# Mutating a nanobody against the histidine-binding protein HisJ

The target was HisJ, the periplasmic histidine-binding protein of a bacterial ABC transporter.

Target sequence: MKIIKSIIAAAVLSAAAMSTAQAELRLGLDSAPYEPFYARTAGGEWKGFEIEVGEALCKAMNEECVWVPIAWDGIIPALTSNKIDAIVASMSITEERMKTIDFSNKYYNTPAALIAPKASEIKSLDDLKGKTVGVQVSTTHANFAEAKIPGATVKTYQDFNEHNQDLFAGRVDAIVADSLALEPFLKSKEGEGMEVKLTLKDEAIFGLGVGAGVRKADTELKDKFNKAIAQILEDGTYDEIAKKYFAFDIYGGAN

Starting nanobody sequence: QVQLVESGGGLVQAGGSLRLSCAASRRTGNIIFMAWFRQAPGKEREFVAKIFSRTGRTTYGDSVKGRFTISRDKGKNTVYLQMDSLKPEDTAVYYCAALVLKDSSGIFSLKLYWGQGTQVTVSS

Predicted structure:
């Protein structure tokens, strides 16, 4: 009887320990740098606005999180094949993506822009006829360029920074991307000759803001993200993070 | 569904003051914050001030810090924007907004609601 009582007590303690240990939540992001939202430091640590918000959300959810770098065009397949648990990567909420995955509510806005050399004479989308426009593959910006810039050659890039480099080198005539992600390039030496030519709006293509991507069946995780977003907005954590990166309210007024 | 009604706009000389009001009628869900935005002709909508419902914490846009004060009544259904030391560049349509956390069958959503706006004109 004493041995059976000791075995039962050990089993209960083991179950309690296992019930308090949680698997890490795997957060996917683009493997390429995407400043000011996410990049690696020289020491290999993750930094940026998306990183700090994602970590604050994990803290609010009481989750231990790890960042998983994935090439952008494989990030939704990685979610649906259970290689990651969520996409926390400046991904716009769109109806097209919601055919395959689900999203948390938005936690910031990223407007779209077309940039080109200052010397270029681009004043409307019609001026892009016969031009080459660079975009990142599997983005809303690629969809916009294909749908709304007829007569342009659309050149796709795996990596956000590759199209910036090709614009600098003159291998493309313009770029369509998130305006805030383009700001570090525009402030760099390579970007000195470049400027925003157009601010782009198309709610159907660009979506209603950035959200955390989740599997459709994972309604519990979706709910945890939504509660965490509300919590960090209300308690001031979101604003303390955002003021490090932006002089304006990035949560935004659109939707 | 939340309805927001602004009032208190008008014409004022530079250096003067105005007080805007925004009443939230019929609350459905938790209001996280109420806010003021403004839009001048030919410009993008600009954040002015917000006040968080639970804590009363406030934040301000850089262009209005020290001149504008957001506050609320005791019932938390009405917010105010006290605008002092007004400048011609404060001329805009001022919009009230409310961020609401809704619970729809265990699915939480955040939605930003807007008023119709009230004109403020500051003459030099």
């Amino acid at each position: 009887m004493k041995i059976i009582k000791s075995i039962i007590a050990a089993a209960v303690l083991s179950a309690a320990a296992m019930s308090t240990a949680q698997a890490e939540l795997r957060l996917g992001l683009d493997s390429a740098p995407y400043e000011p939202f996410y990049a690696r430091t020289a020491g290999g640590e993750w930094k940026g606005f998306e990183i700090e918000v994602g970590e604050a959300l994990c803290k609010a959810m009481n989750e231990e999180c790890v960042w998983v770098p994935i090439a952008w065009d494989g990030i939704i397949p990685a979610l649906t094949s259970n290689k990651i648990d969520a996409i926390v990567a400046s991904m716009s909420i769109t109806e097209e993506r919601m055919k395959t995955i689900d999203f948390s509510n938005k936690y910031y806005n990223t407007p779209a822009a077309l940039i080109a050399p200052k010397a270029s004479e681009i004043k409307s989308l019609d001026d892009l006829k016969g031009k080459t426009v660079g975009v990142q593959v599997s983005t809303t910006h690629a969809n916009f360029a294909e749908a709304k810039i007829p007569g342009a050659t659309v050149k796709t890039y795996q990596d956000f920074n590759e199209h910036n480099q090709d614009l600098f080198a003159g291998r493309v005539d313009a770029i369509v991307a998130d305006s805030l992600a383009l700001e570090p390039f525009l402030k760099s030496k390579e970007g000195e000759g470049m400027e925003v030519k157009l601010t782009l709006k198309d709610e159907a293509i660009f979506g209603l803001g950035v959200g955390a991507g989740v599997r459709k069946a994972d309604t519990e995780l979706k709910d945890k993200f939504n509660k965490a977003i509300a919590q960090i907005l209300e308690d001031g954590t979101y604003d303390e993070i955002a003021k490090k990166y932006f002089a304006f309210d990035i949560y935004g007024g659109a939707n | 569904q939340v309805q927001l009604v602004e009032s208190g706009g008008g014409l004022v000389q530079a250096g003067g003051s105005l007080r805007l009001s925004c009443a939230a009628s019929r609350r459905t869900g938790n209001i996280i914050f109420m806010a003021w935005f403004r839009q001048a002709p030919g410009k993008e909508r600009e954040f002015v001030a917000k006040i968080f419902s639970r804590t009363g914490r406030t934040t301000y846009g850089d262009s209005v810090k020290g001149r504008f004060t957001i506050s609320r009544d005791k019932g938390k259904n009405t917010v105010y924007l006290q605008m002092d030391s007004l400048k011609p560049e404060d001329t805009a349509v001022y919009y009230c907004a409310a961020l609401v956390l809704k619970d729809s069958s265990g699915i939480f959503s955040l939605k930003l609601y807007w008023g119709q706006g009230t004109q403020v004109t500051v003459s030099s």

The site combined a helical surface of the target, including Ala230, Leu233, Glu234 and Asp239, with loops around Asn105 and from Asp249 to Gly253. In the starting model, the nanobody's CDR2 formed salt bridges to the acidic residues, while CDR3 reached across Asn105, Ala230 and Tyr251. Residues are numbered sequentially along each chain, not by an antibody scheme.

All structures and binding effects described here came from computation, not from measurement. Each step was compared with the working design, meaning the best sequence up to that point. Mutated residues always belong to the nanobody.

## Step 1: Ser109 to Tyr

Ser109, in CDR3, only grazed the target's Asn105. The predicted takeaway for tyrosine here was that binding deteriorated.

The variant could not be placed reliably on the target, and it was dropped. A large ring may have been awkward at this position in the starting loop, although no contacts were available to show why.

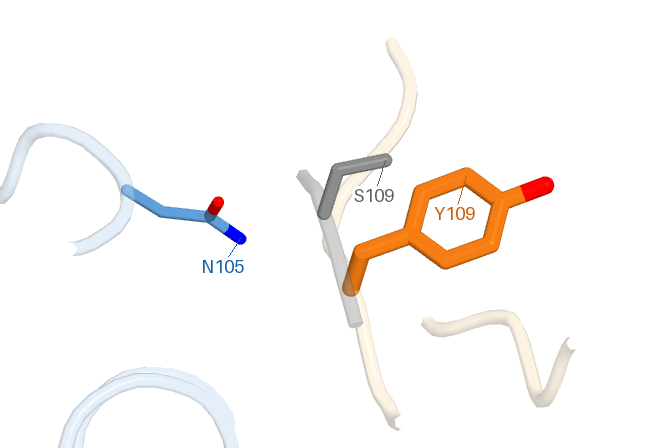
Ser109 to Tyr beside target Asn105, with the old side chain in gray, the new one in orange and target residues in blue. In every panel, a dashed line is a polar contact in that particular model; some don't hold up in repeat predictions, and the text doesn't count them.

## Step 2: Phe33 to Tyr

Phe33, in CDR1, had no consistent contact with the target. When it became tyrosine, the predicted call was much reduced binding.

No dependable complex emerged, and phenylalanine stayed. The mutation added only a hydroxyl group, and the contacts did not explain so large an effect.

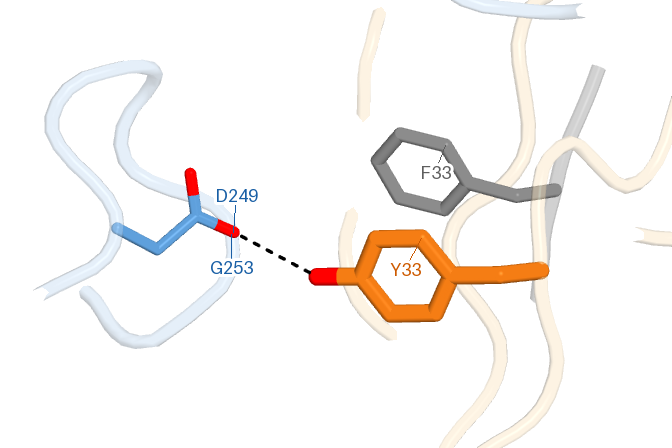
Phe33 to Tyr, shown with target Asp249 and Gly253.

## Step 3: Ser109 to Gln

Ser109, with its light touch on the target's Asn105, was next replaced by glutamine. This probably impaired binding, according to the model.

The binding geometry was again uncertain, and serine was retained. Glutamine is polar like serine but longer, so the two results at this position suggested that the starting loop preferred a small residue.

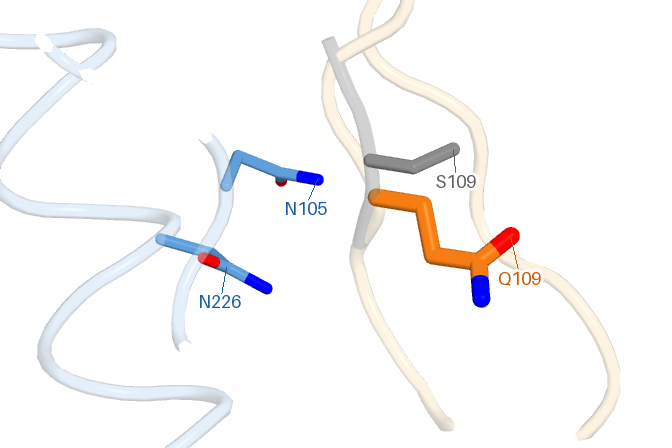
Ser109 to Gln, shown with target Asn105 and Asn226.

## Step 4: Arg54 to Glu, Arg57 to Gly, Leu99 to Ala and Gly106 to Val

In CDR2, Arg54 formed a salt bridge with the target's Glu234, while Arg57 bridged to Asp239 and hydrogen-bonded to the backbone of Leu233. In CDR3, Leu99 rested against the target's Tyr251 and Gly106 brushed Asp223. Together, the four mutations were predicted to hurt binding badly.

The variant had no reliable placement and was discarded. It removed two positive charges facing an acidic surface, added a negative one and shortened a hydrophobic side chain. Any of these could have been costly, as could the loss of glycine's flexibility.

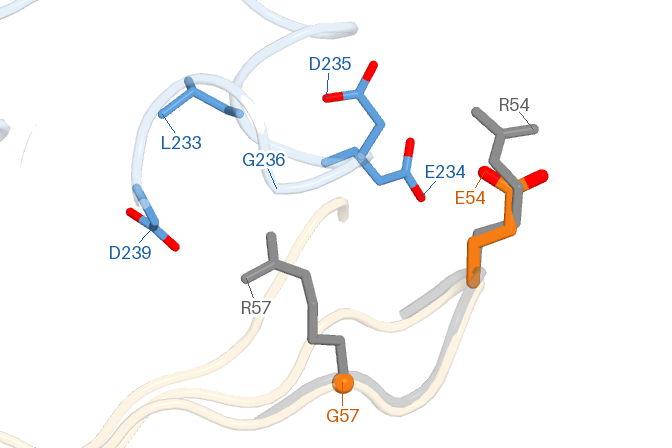
Arg57 to Gly and Arg54 to Glu, with the variant laid onto the earlier design's pose beside target Leu233, Glu234 and Asp239.

## Step 5: Leu101 to Glu

Leu101, in CDR3, lay against the target's Ala230. With glutamate in its place, the computed result was a sharp deterioration in binding.

The model could not settle on a complex, so leucine was kept. Alanine's methyl group offers nothing to compensate a carboxylate for lost water, which probably made this a poor place for a charge.

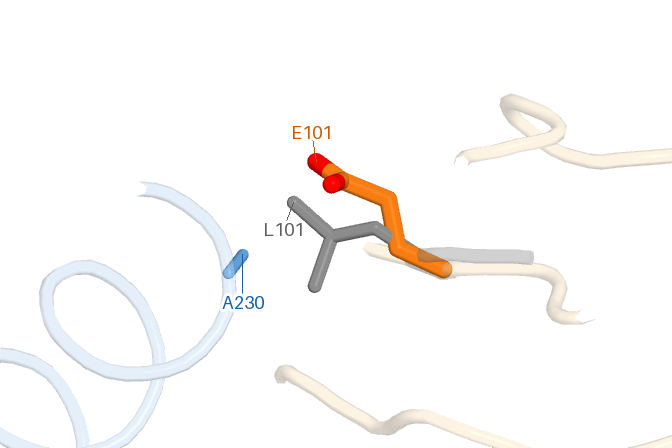
Leu101 to Glu, shown with target Ala230.

## Step 6: Phe33 to Tyr, Arg54 to Lys, Ser109 to Tyr and Leu112 to Glu

Phe33 lacked a steady partner, Arg54 paired with the target's Glu234, Ser109 grazed Asn105, and Leu112 of CDR3 sat against Gly253. For this combination, the predicted call was enhanced binding, and all four mutations entered the working design.

Tyr33 now met the target's Tyr251. Lys54 still touched Glu234 but without the salt bridge, and Tyr109 skimmed Asn105 and Asn226. Glu112 lay along Gly253 and Ala254 and hydrogen-bonded to the Ala254 backbone. Elsewhere, the nanobody's Lys50 lost its bridge to Asp239.

Both tyrosines had lowered predicted binding when introduced alone, so their effects evidently depended on context. Glutamate suits an exposed stretch of backbone, but no single mutation could be given the credit.

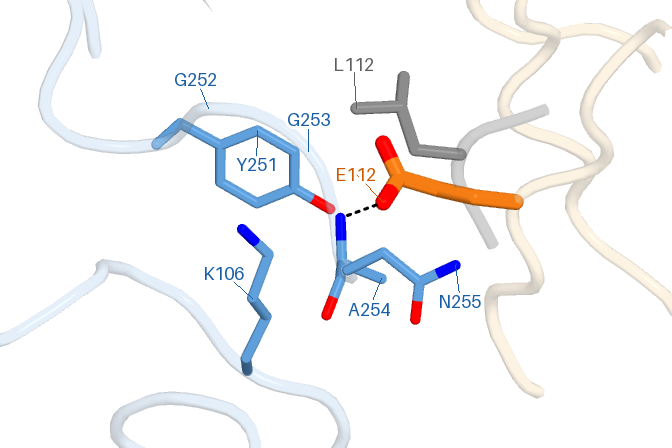
Leu112 to Glu, shown with target Lys106 and the stretch from Tyr251 to Asn255.

## Step 7: Leu110 to Ser

Leu110, in CDR3, nestled against the target's Asn105, Ile229 and Ala230, and its backbone hydrogen-bonded to Asn105. By the model's estimate, serine here probably impaired binding.

No trustworthy pose was found, and leucine remained. Serine could in principle make the same backbone bond, so the likelier loss was the hydrophobic contact with Ile229 and Ala230.

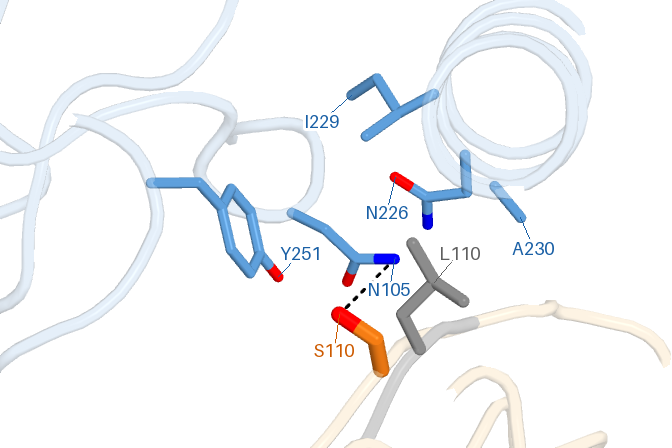
Leu110 to Ser, shown with target Asn105, Asn226, Ile229, Ala230 and Tyr251.

## Step 8: Tyr109 to Thr

Tyr109 made only glancing contact with the target's Asn105 and Asn226. Exchanging it for threonine was predicted to help binding, and the mutation was carried forward.

Thr109 touched the same residues just as lightly, and the differences appeared elsewhere. The nanobody's Lys50 regained its bridge to Asp239, while its Glu44 lost contact with Lys201. Glu112 gained a salt bridge to the target's Lys106, stopped resting on Gly253 and moved its hydrogen bond from the Ala254 backbone to that of Gly253. A compact residue at 109 may have let CDR3 settle more favorably.

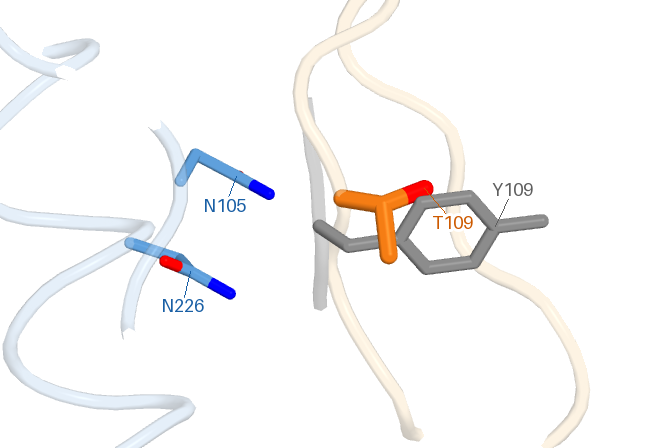
Tyr109 to Thr, shown with target Asn105 and Asn226.

## Step 9: Phe108 to Ser

Phe108, in CDR3, leaned on the target's Lys227 and made a backbone hydrogen bond to Asn226. The predicted takeaway for serine was that binding improved greatly, and it joined the working design.

Ser108 preserved both interactions and added hydrogen bonds to the target's Asp223 through its side chain and backbone. The neighboring Ile107 came to rest on the target's Thr219 and Lys222. A small hydroxyl-bearing residue probably let the loop approach this polar helix more closely. That apparently outweighed the loss of the Lys50 bridge to Asp239 and of the contacts that Glu112 and Trp114 had made with Gly253.

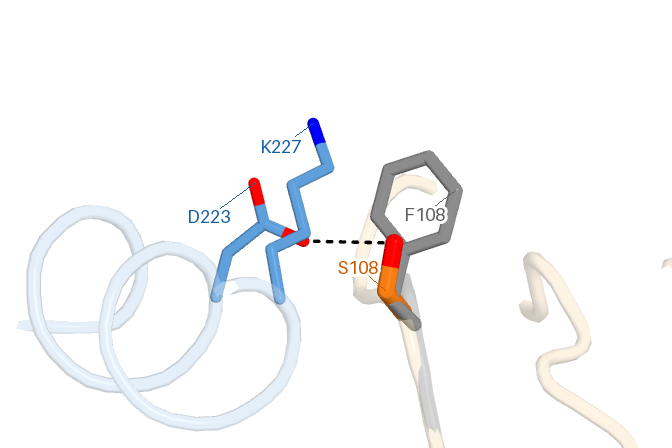
Phe108 to Ser, shown with target Asp223 and Lys227.

## Step 10: Phe52 to Leu

Phe52, in CDR2, pressed against the target's Leu233 and Glu234. For leucine, the computed verdict was enhanced binding, so the mutation was adopted.

Leu52 only brushed the target from Leu233 to Gly236 and at Asp239, but its neighbors rearranged. The nanobody's Asn30 hydrogen-bonded to Glu234, Ile32 reached Leu233, and Lys50 bridged to Asp239 again. Arg57 gave up its bonds to Asp239 and to the backbone of Leu233 and Glu234. Removing the ring may have made room for CDR1 to engage the helix.

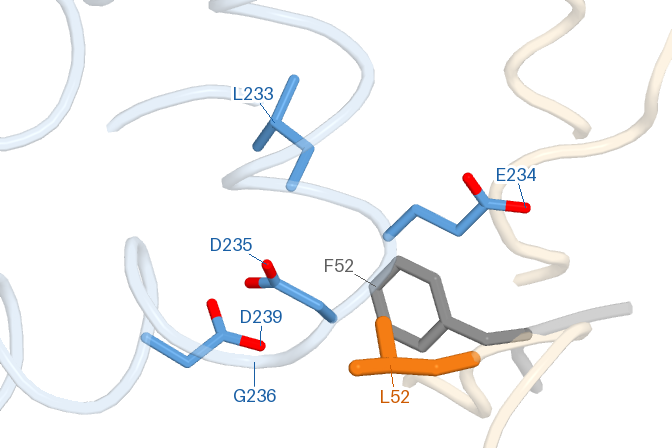
Phe52 to Leu, shown with target Leu233 to Gly236 and Asp239.

## Step 11: Leu110 to Trp

Leu110 occupied the patch formed by the target's Asn105, Ile229 and Ala230. Tryptophan there probably impaired binding severely, the prediction indicated.

The variant could not be positioned with any certainty and was set aside. The indole was presumably too bulky. Together with the serine result, this suggested that the patch needed both hydrophobicity and the right size.

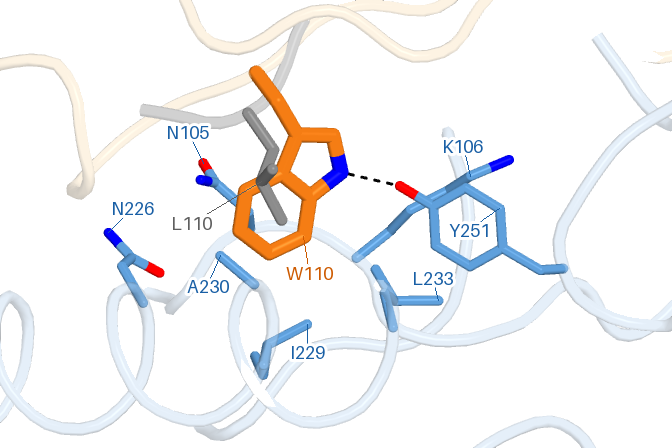
Leu110 to Trp, shown with nearby target residues including Asn105, Ile229, Ala230 and Leu233.

## Step 12: Leu52 to Ile

Leu52 sat loosely against the target around Leu233 and Glu234. Its isomer isoleucine left predicted binding essentially unchanged, and leucine was kept.

Ile52 made firmer contact with Glu234, while the nanobody's Asn30 lost its hydrogen bond to that residue. These changes may have offset each other, and either aliphatic shape seemed acceptable.

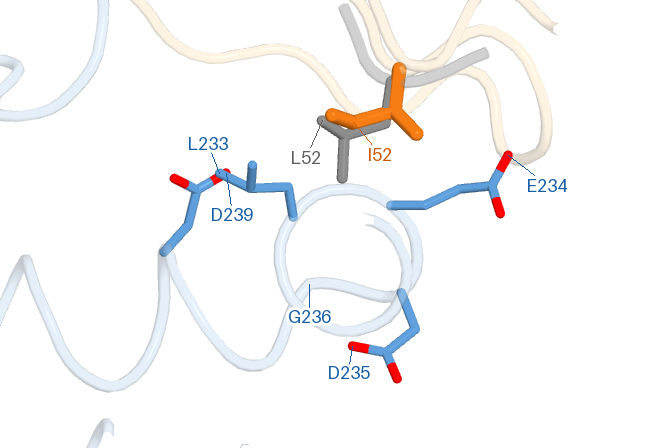
Leu52 to Ile, shown with target Leu233 to Gly236 and Asp239.

## Step 13: Leu52 to Asp, Asp103 to Ile, Ile107 to Gln and Glu112 to Asp

Leu52 bordered the target's acidic helix, and Asp103 of CDR3 had no regular partner. Ile107 lay on the target's Thr219 and Asp223. Glu112 bridged to Lys106, touched Gly252 and hydrogen-bonded to the Gly253 backbone. The predicted result for these four mutations was a steep deterioration in binding.

No credible complex was obtained, and none was kept. Asp52 may have been repelled by the target's Glu234, Asp235 and Asp239, and the shorter Asp112 may have fallen short of Lys106. Their effects could not be separated from those of the other two mutations.

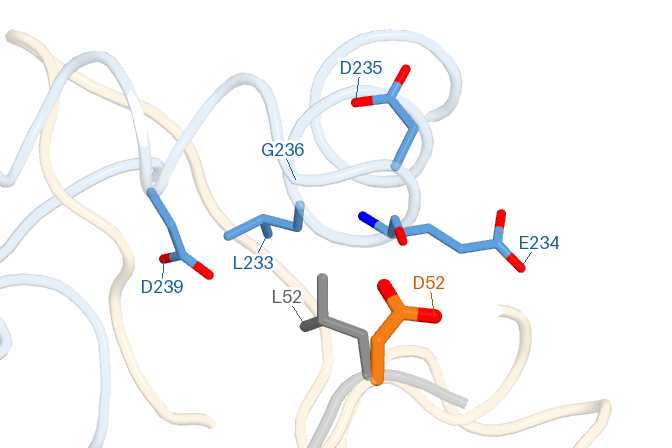
Leu52 to Asp, with the variant laid onto the earlier design's pose beside target Leu233 to Gly236 and Asp239.

## Step 14: Asn30 to Lys

Asn30, in CDR1, hydrogen-bonded to the target's Glu234. For lysine, the predicted call was no real effect on binding, and asparagine stayed.

Lys30 replaced the hydrogen bond with a salt bridge to the same glutamate. Surface charge pairs compete with water and restrain a flexible side chain, which may explain the even trade.

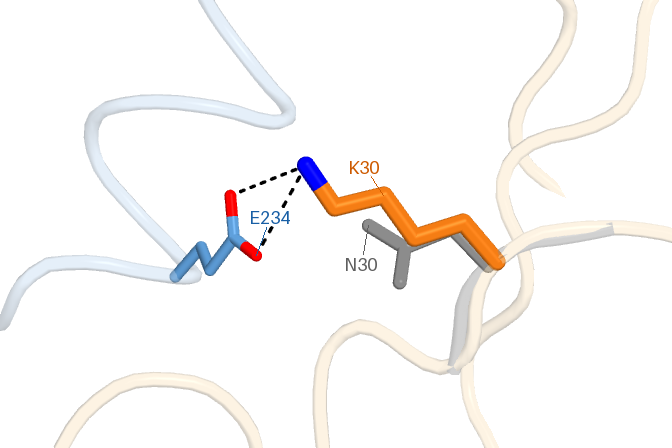
Asn30 to Lys, shown with target Glu234.

## Step 15: Ile32 to Tyr, Tyr33 to Ala, Leu99 to Val and Ser108 to Asp

Ile32 of CDR1 touched the target's Leu233 and Glu234, Tyr33 and Leu99 both met Tyr251, and Ser108 hydrogen-bonded to Asp223 and Asn226. In the model, this set probably impaired binding greatly, and it was rejected.

The nanobody shifted on the target. Tyr32 contacted Leu233, Tyr251 and Asp249, hydrogen-bonding to the last, but Ala33 had no steady partner and Val99 merely grazed Ala254. Asp108 lost the bonds to the helix and only brushed Asn105. Arg57 regained its bridge to Asp239, while Asn30 and Glu44 lost theirs to Glu234 and Lys201 respectively, the former a hydrogen bond and the latter a salt bridge. Shrinking both partners of Tyr251 and bringing a carboxylate toward Asp223 were plausible causes, though neither was tested alone.

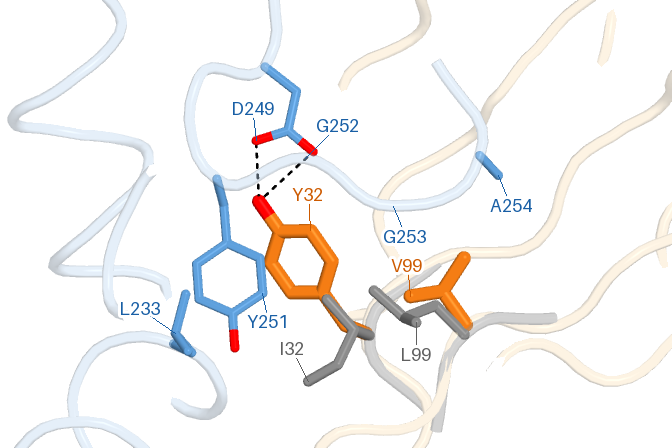
Ile32 to Tyr and Leu99 to Val, with the old binder laid onto the new pose beside target Leu233, Asp249 and Tyr251 to Ala254.

## The final design and what HisJ wants from a binder

The best design was the one reached in step 10. It differed from the start by Phe33 to Tyr, Phe52 to Leu, Arg54 to Lys, Phe108 to Ser, Ser109 to Thr and Leu112 to Glu. Its predicted binding was far better than that of the starting nanobody, and its interface was modelled with confidence.

Final nanobody sequence: QVQLVESGGGLVQAGGSLRLSCAASRRTGNIIYMAWFRQAPGKEREFVAKILSKTGRTTYGDSVKGRFTISRDKGKNTVYLQMDSLKPEDTAVYYCAALVLKDSSGISTLKEYWGQGTQVTVSS

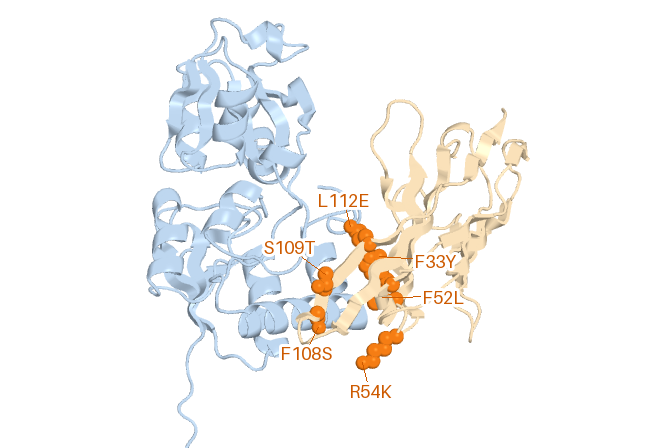
The whole final complex, with the target in pale blue, the nanobody in pale orange and the side chains that differ from the start as orange spheres.

The predictions favored a hydrophobic center, with nanobody Leu101 and Leu110 covering the target's Ala230 and Ile229, and Tyr33 and Leu99 against its Tyr251. Beside this, they favored serine at 108 to hydrogen-bond with the target's Asp223, a compact threonine at 109, and leucine or isoleucine at 52.

Around the center, the preferred design matched the target's charges. Nanobody Lys50 paired with Asp239 and Asp249, Arg57 with Glu240, Glu112 with Lys106, and Glu44 with Lys201. Either asparagine or lysine served at position 30, opposite the target's Glu234.

The predictions argued most directly against glutamate at 101 and against a much smaller or larger residue at 110. Less certainly, because these mutations came in groups, they disfavored acidic residues at 52, 54 and 108, which face acidic parts of HisJ, and smaller side chains against its Tyr251.